User: A lone phenylalanine sits among the helices, strands and loops of a site on vesicle-trafficking protein SEC22b-like isoform X6, from Halichondria panicea. I have a 93-residue minibinder for that site.

Target: MAHLTLIARASDGLPLSSSIVNEESGRDYAEYQPKAKQIFRKQSSVSPPRCSIECDPGRMVFHYILEEGICYLALCDPTYPAKLAFNYLENLHKDFSEQHGNDVHKASRPYHFIEFGLSDKAGKLVDHSRVPEAND

Starting binder: MKKLKLKNYEDVEINLDEKVFDFDEEIVINALELALELAKDGDIVRVAYYEEKDGKDERVLVIAGLKIVDGKPKPYLKIKAIENYEDFEEELN

Predicted starting complex, target first:
Amino acid sequence: MAHLTLIARASDGLPLSSSIVNEESGRDYAEYQPKAKQIFRKQSSVSPPRCSIECDPGRMVFHYILEEGICYLALCDPTYPAKLAFNYLENLHKDFSEQHGNDVHKASRPYHFIEFGLSDKAGKLVDHSRVPEAND
Amino acid sequence: MKKLKLKNYEDVEINLDEKVFDFDEEIVINALELALELAKDGDIVRVAYYEEKDGKDERVLVIAGLKIVDGKPKPYLKIKAIENYEDFEEELN
């Protein structure tokens, strides 16, 4: 369903969680990650709270919702119904807000809430080797 | 025809549906600038955003891209208000 799911703080675009936790799992969709970052960076008080973005017809589609200063974004096939994508994002919003909503303003490192487990929610395994000290 | 002013794109070709004038101008400009920023690499970018009116979702379709004018790339924009989801899919063609 969603090939890439990202959660970011809208005030500064800080990524909070991702369904991509290693290079292998992100290889097929790596070209979309910079575009997702541009989407997050453009968020403001005048951004639409529900949006679909297609870069090049017939390619993948981003869907996002903006709730309580947090942007929930999914990359989907162009044939996947947008209403189902928004339902998925709304469910993520409910779960994430309940688990971490009070702590979002405290985050200072990218992917502070990677343990939220977006990869498991999308059926992907979490890469446990993604520890900063292990980057050799 | 009403012209929208963008920060960095004063010569942008804009086609406005009359119903777009009922939307918040700052939100429309935000969607246009997002579409143009994403289109910098030569992509055709289509942005649909949803605004609830009278208990119904209404959508604005923004199409942004680059086209060659006199040997130079120039941005273009097309903006249309879409009343339902099926209209969005027709505009994709």

How do they meet?

Model: The binder's second strand pairs with target residues Arg50 to Glu54, near that phenylalanine, Phe86, while its second helix lies against target Ile39 and Lys42. All structures and binding outcomes here are predictions, with no measurements behind them.

User: Call the best binder so far the parent sequence. Quick check on Glu33 to Asp, Arg46 to Lys and Leu92 to Phe: gain, loss or wash?

Model: A predicted wash, so the parent stays. Asp33 keeps the salt bridge to target Lys42. Lys46 keeps the backbone hydrogen bond to target Glu54 but loses the salt bridge, and Phe92 makes no lasting contact.

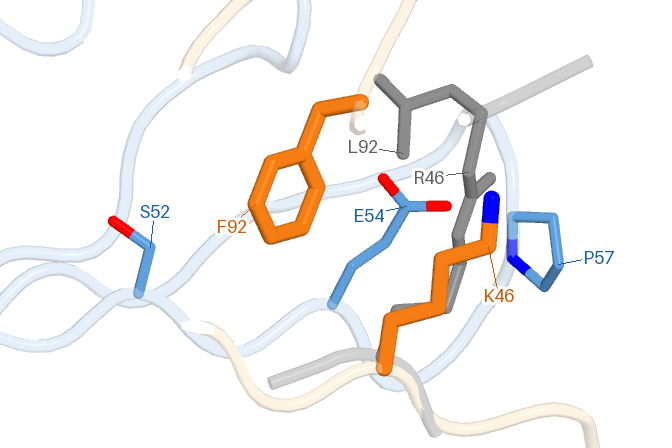
Arg46 to Lys and Leu92 to Phe, with old side chains gray, new ones orange, and target Ser52, Glu54 and Pro57 blue. Throughout, dashed lines are the polar contacts of just the one model drawn; some don't hold up in repeat predictions, and the text doesn't count them.

User: Does Arg46 to Lys with Tyr50 to His retain less affinity than the parent sequence?

Model: No, it is predicted to hold more, and both mutations carry forward. Lys46 rests against target Glu54. His50 preserves the tyrosine's contacts with target Arg50, Cys51, Ser52 and Phe86. New salt bridges elsewhere, to target Lys35 and Arg50, may contribute.

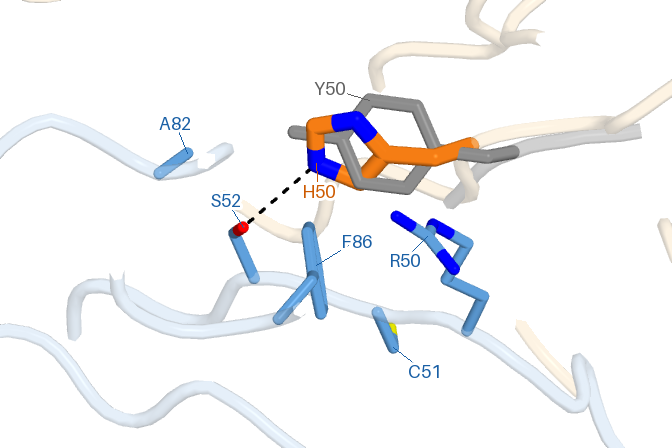
Tyr50 to His beside target Arg50, Cys51, Ser52 and Phe86.

User: How does Leu38 to Ala with Asp57 to Ala compare?

Model: Its predicted affinity falls far short, and no reliable complex emerges. Leu38 nestles against target Gln38, Ile39, Ile53 and Cys55, while Asp57 pairs with target Arg50. Alanines plausibly sacrifice both the hydrophobic filling and the charge pair.

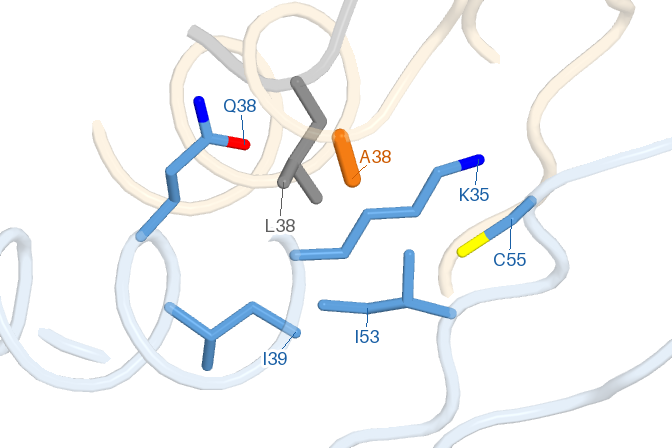
Leu38 to Ala among target Gln38, Ile39, Ile53 and Cys55.

User: With Asp43 to Ser and Tyr85 to Gln, is binding tightened or loosened?

Model: Seemingly neither, as modelled, so the parent stands. Ser43 replaces a salt bridge to target Lys35 with a hydrogen bond, and Gln85 gives up the packing against target Ser52 and Ala82. Neither original side chain looks essential here.

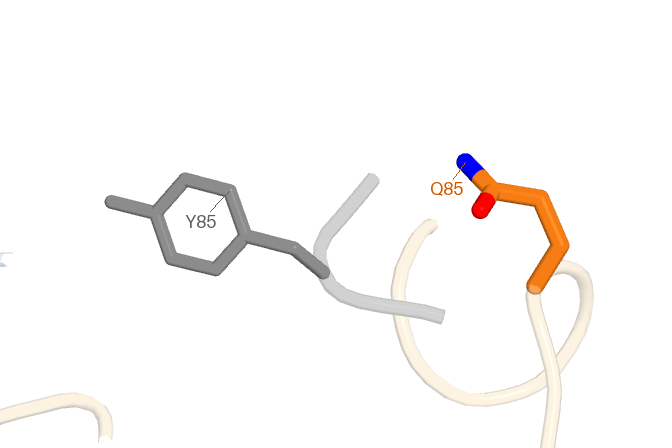
Tyr85 to Gln, with the old binder laid onto the new pose and no target residue near enough to draw.

User: What do Glu37 to Asp, Ile44 to Pro and Ala64 to Pro do to affinity?

Model: They raise predicted affinity, and all three join the parent sequence. The shorter Asp37 adds a salt bridge to target Lys42. Pro44 trades packing against target Pro57 for a backbone hydrogen bond with target Asp56, perhaps by stiffening the binder's loop. Position 64 stays off the interface. This step cannot separate their contributions.

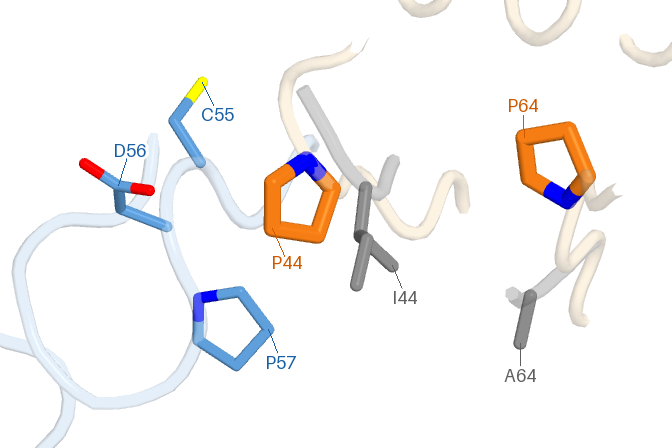
Ile44 to Pro and Ala64 to Pro, with target Cys55, Asp56 and Pro57.

User: My colleague thinks Asp37 to Gly, Pro44 to Ile and Ala48 to Ile together weaken binding. Is that true?

Model: Yes, the prediction agrees. Gly37 loses the salt bridge to target Lys42, and Ile44 the hydrogen bond to target Asp56. Ile48 adds packing against target Ser52, apparently without compensating.

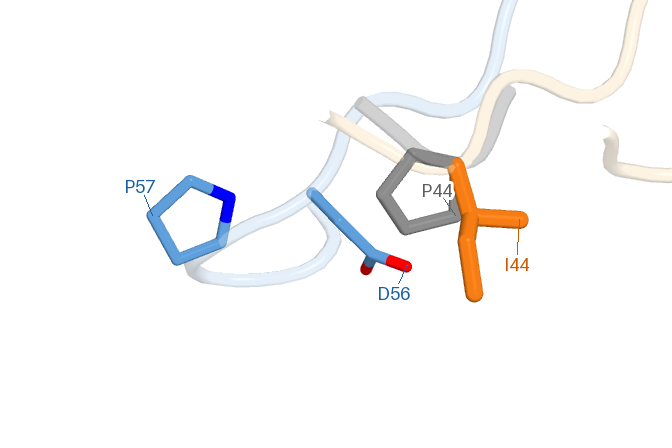
Pro44 to Ile beside target Asp56 and Pro57.

User: Lys46 to Arg with Ala48 to Gly: gain, loss or wash?

Model: A large predicted loss. The contacts do not explain it: both backbone hydrogen bonds survive, and Arg46 even adds a salt bridge to target Glu54. Flexible glycine may destabilize the pairing strand.

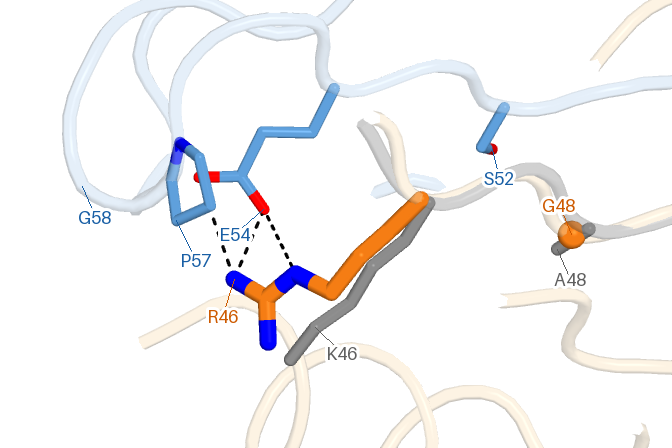
Lys46 to Arg and Ala48 to Gly opposite target Ser52, Glu54 and Pro57.

User: Does a variant with Leu34 to Gln, Asp37 to Asn and Glu89 to Asp retain less affinity?

Model: Yes, far less is predicted, with no dependable placement on the target. In the parent, Leu34 and Asp37 both lie against target Lys42, while Glu89 is peripheral. A lysine offers a greasy stem and a charged tip, and these amides probably suit both less well.

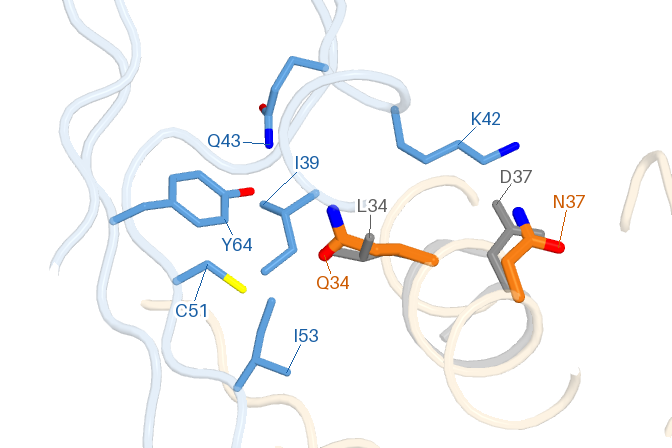
Leu34 to Gln and Asp37 to Asn near target Ile39, Lys42 and Ile53.

User: How does Asp37 to Gly with Lys46 to Met compare with the parent sequence?

Model: It falls far below it in computed affinity, and its pose is uncertain. Glycine removes the acid facing target Lys42, and methionine removes the positive charge beside target Glu54. Losing both complementary charges is a plausible cause.

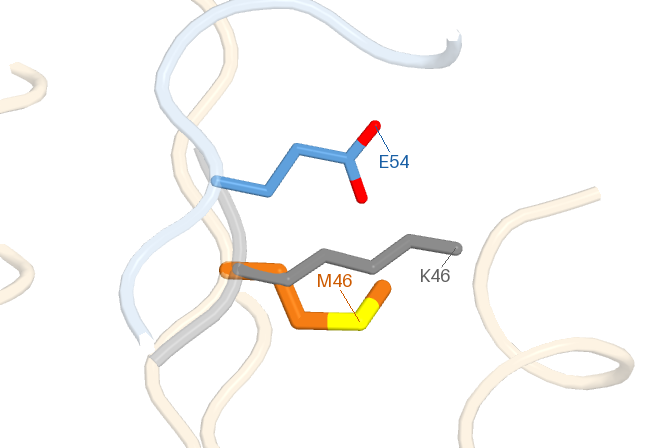
Lys46 to Met beside target Glu54.

User: Do Leu38 to Gln and Glu89 to Val tighten or loosen binding?

Model: They loosen it greatly, by the look of the prediction. Where leucine sits snugly against target Gln38, Ile39 and Ile53, Gln38 of the binder only grazes them, suggesting that a polar amide suits this patch poorly. Position 89 is marginal either way.

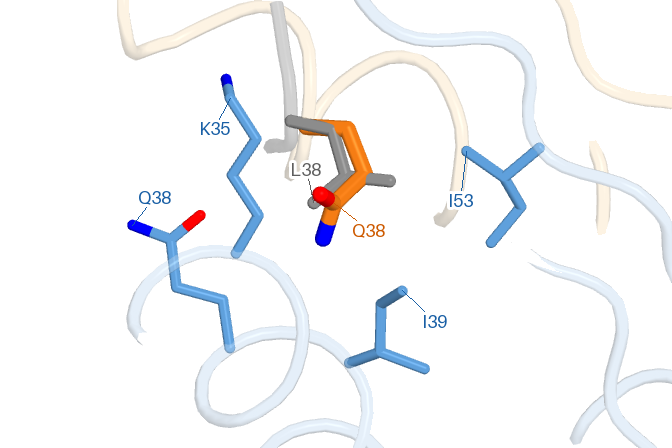
Leu38 to Gln among target Lys35, Gln38, Ile39 and Ile53.

User: What do Glu26 to Tyr and Ile27 to Leu do to affinity?

Model: They are expected to lower it sharply. Tyr26 merely brushes target Val46, which the glutamate leans on, and Leu27 shifts from target Pro48 and Pro49 to Val46. Shape may matter more than greasiness against this loop.

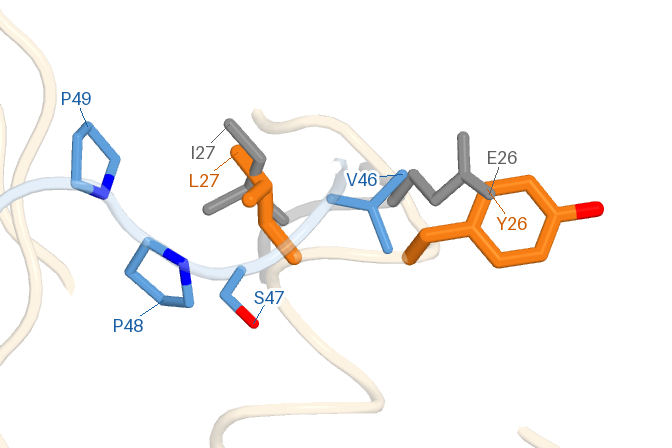
Glu26 to Tyr and Ile27 to Leu along target Val46, Ser47, Pro48 and Pro49.

User: Is my colleague right that combining Leu38 to Lys, Ala48 to Pro and Tyr76 to Val gives poorer binding?

Model: Yes, far poorer in the prediction, which finds no convincing complex. Lys38 would bring a charge against target Ile39 and Ile53, and Pro48 lacks a backbone NH to offer target Ser52. Either could hurt. Tyr76 has no stable target contact to lose.

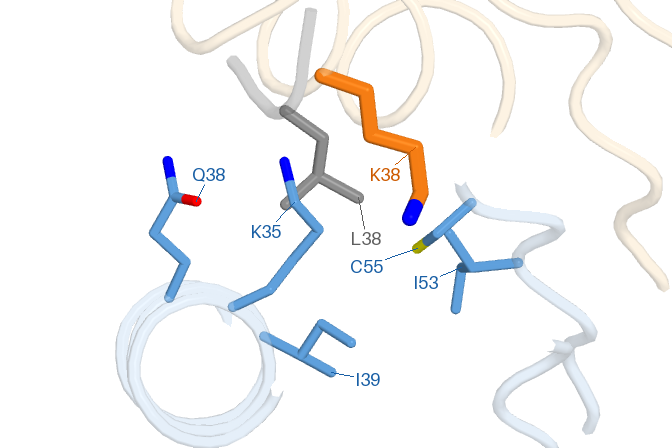
Leu38 to Lys laid onto the earlier design's pose, near target Gln38, Ile39 and Ile53.

User: Quick check on His50 to Tyr and Tyr85 to Arg: gain, loss or wash?

Model: A large computed loss. Tyr50 keeps the histidine's contacts, but Arg85 abandons packing and hydrogen bonds with target Ala82 and Lys83. Glutamine at 85 is tolerated in an earlier step, so lost contact alone seems insufficient; a positive charge near target Lys83 may matter.

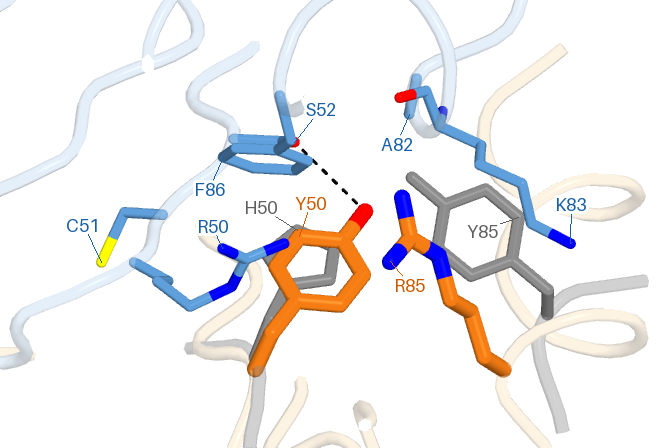
His50 to Tyr and Tyr85 to Arg, with target Arg50, Ser52, Ala82, Lys83 and Phe86.

User: Does Ala48 to Val with Asp57 to Ile retain less affinity?

Model: No, it is predicted to hold more and becomes the parent sequence. Val48 keeps the backbone hydrogen bond to target Ser52, and Ile57 loses only a glancing contact with target Lys83, so the contacts leave the gain unexplained. Valine's preference for strands may help, although the similar isoleucine does not rescue an earlier combination.

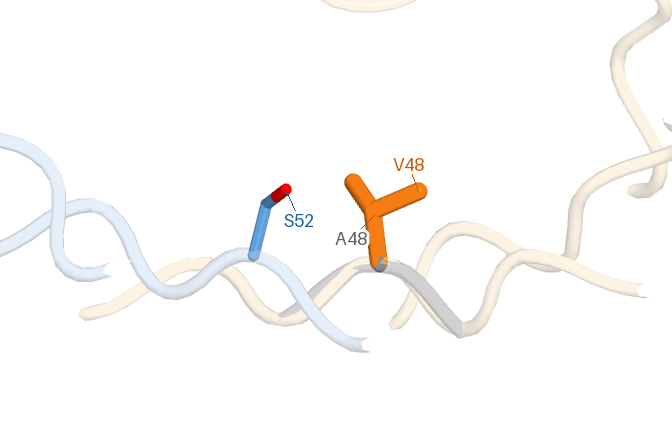
Ala48 to Val opposite target Ser52.

User: How does Leu34 to Phe with Val48 to Asp measure up?

Model: Its modelled affinity falls far short of the parent's. Phe34 leaves target Ile39 and reaches target Gln43, Pro48, Ile53 and Tyr64, but wider contact need not mean better fit. Asp48 still pairs with target Ser52, though aspartate generally favors strands poorly. Either bulk or a weakened strand could be responsible.

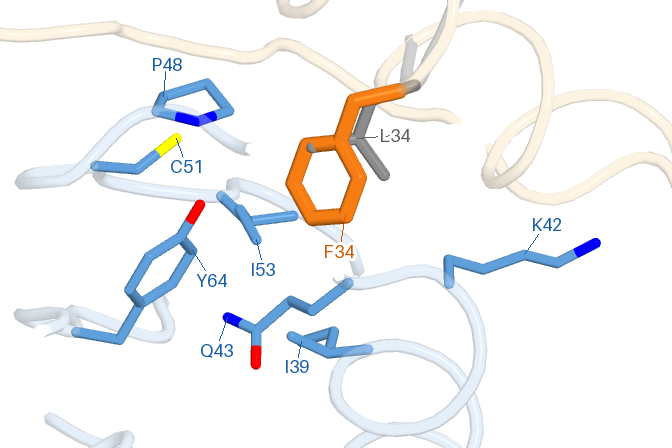
Leu34 to Phe, with the old binder laid onto the new pose, near target Ile39, Lys42, Ile53 and Tyr64.

User: With Val48 to Pro and His50 to Tyr, is binding tightened or loosened?

Model: Greatly loosened, according to the prediction. Both positions keep their contacts, but target Glu54 loses its salt bridge with binder Lys46 and its packing with binder Phe88. Proline may distort the strand, though Tyr50 could share the blame.

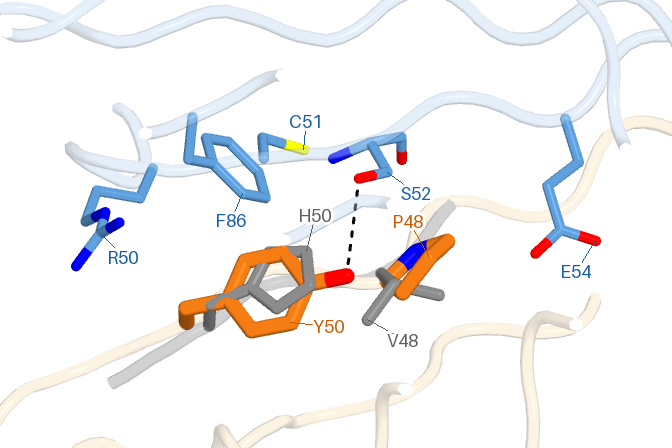
Val48 to Pro and His50 to Tyr, with target Arg50, Ser52, Glu54 and Phe86.

User: Which design comes out best overall?

Model: The one carrying Glu37 to Asp, Ile44 to Pro, Arg46 to Lys, Ala48 to Val, Tyr50 to His, Asp57 to Ile and Ala64 to Pro. It is predicted to bind far better than the start, with a confidently modelled interface.

Final binder: MKKLKLKNYEDVEINLDEKVFDFDEEIVINALELALDLAKDGDPVKVVYHEEKDGKIERVLVIPGLKIVDGKPKPYLKIKAIENYEDFEEELN

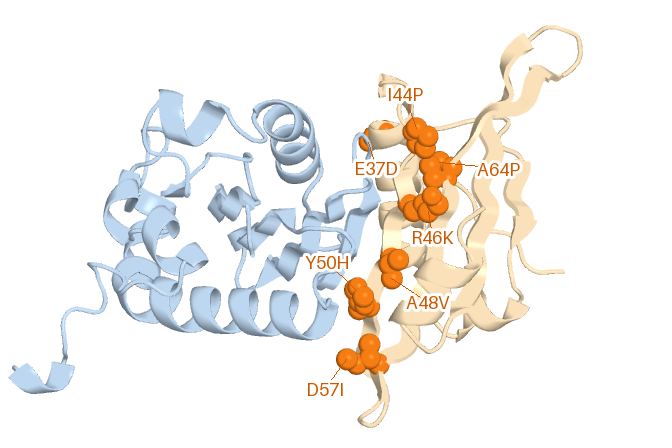
The final complex, with the target pale blue, the binder pale orange and side chains that differ from the start as orange spheres.

User: What does this target want from a binder?

Model: The predictions favor a regular strand pairing with target Arg50, Ser52 and Glu54, using binder His50, Val48 and a positively charged Lys46, with Pro44 in the preceding loop. On the binder's helix, they favor leucines at 34 and 38 against the patch around target Ile39, a short acid at 37 for target Lys42, and Glu26 and Ile27 against the target's Val46 loop.

Because the mutations come in groups, each individual preference is an inference. With that caution, the predictions argue against small or polar residues at binder position 38, polar or bulky ones at 34, uncharged ones at 37 and 46, arginine at 85, and glycine, proline or aspartate at 48.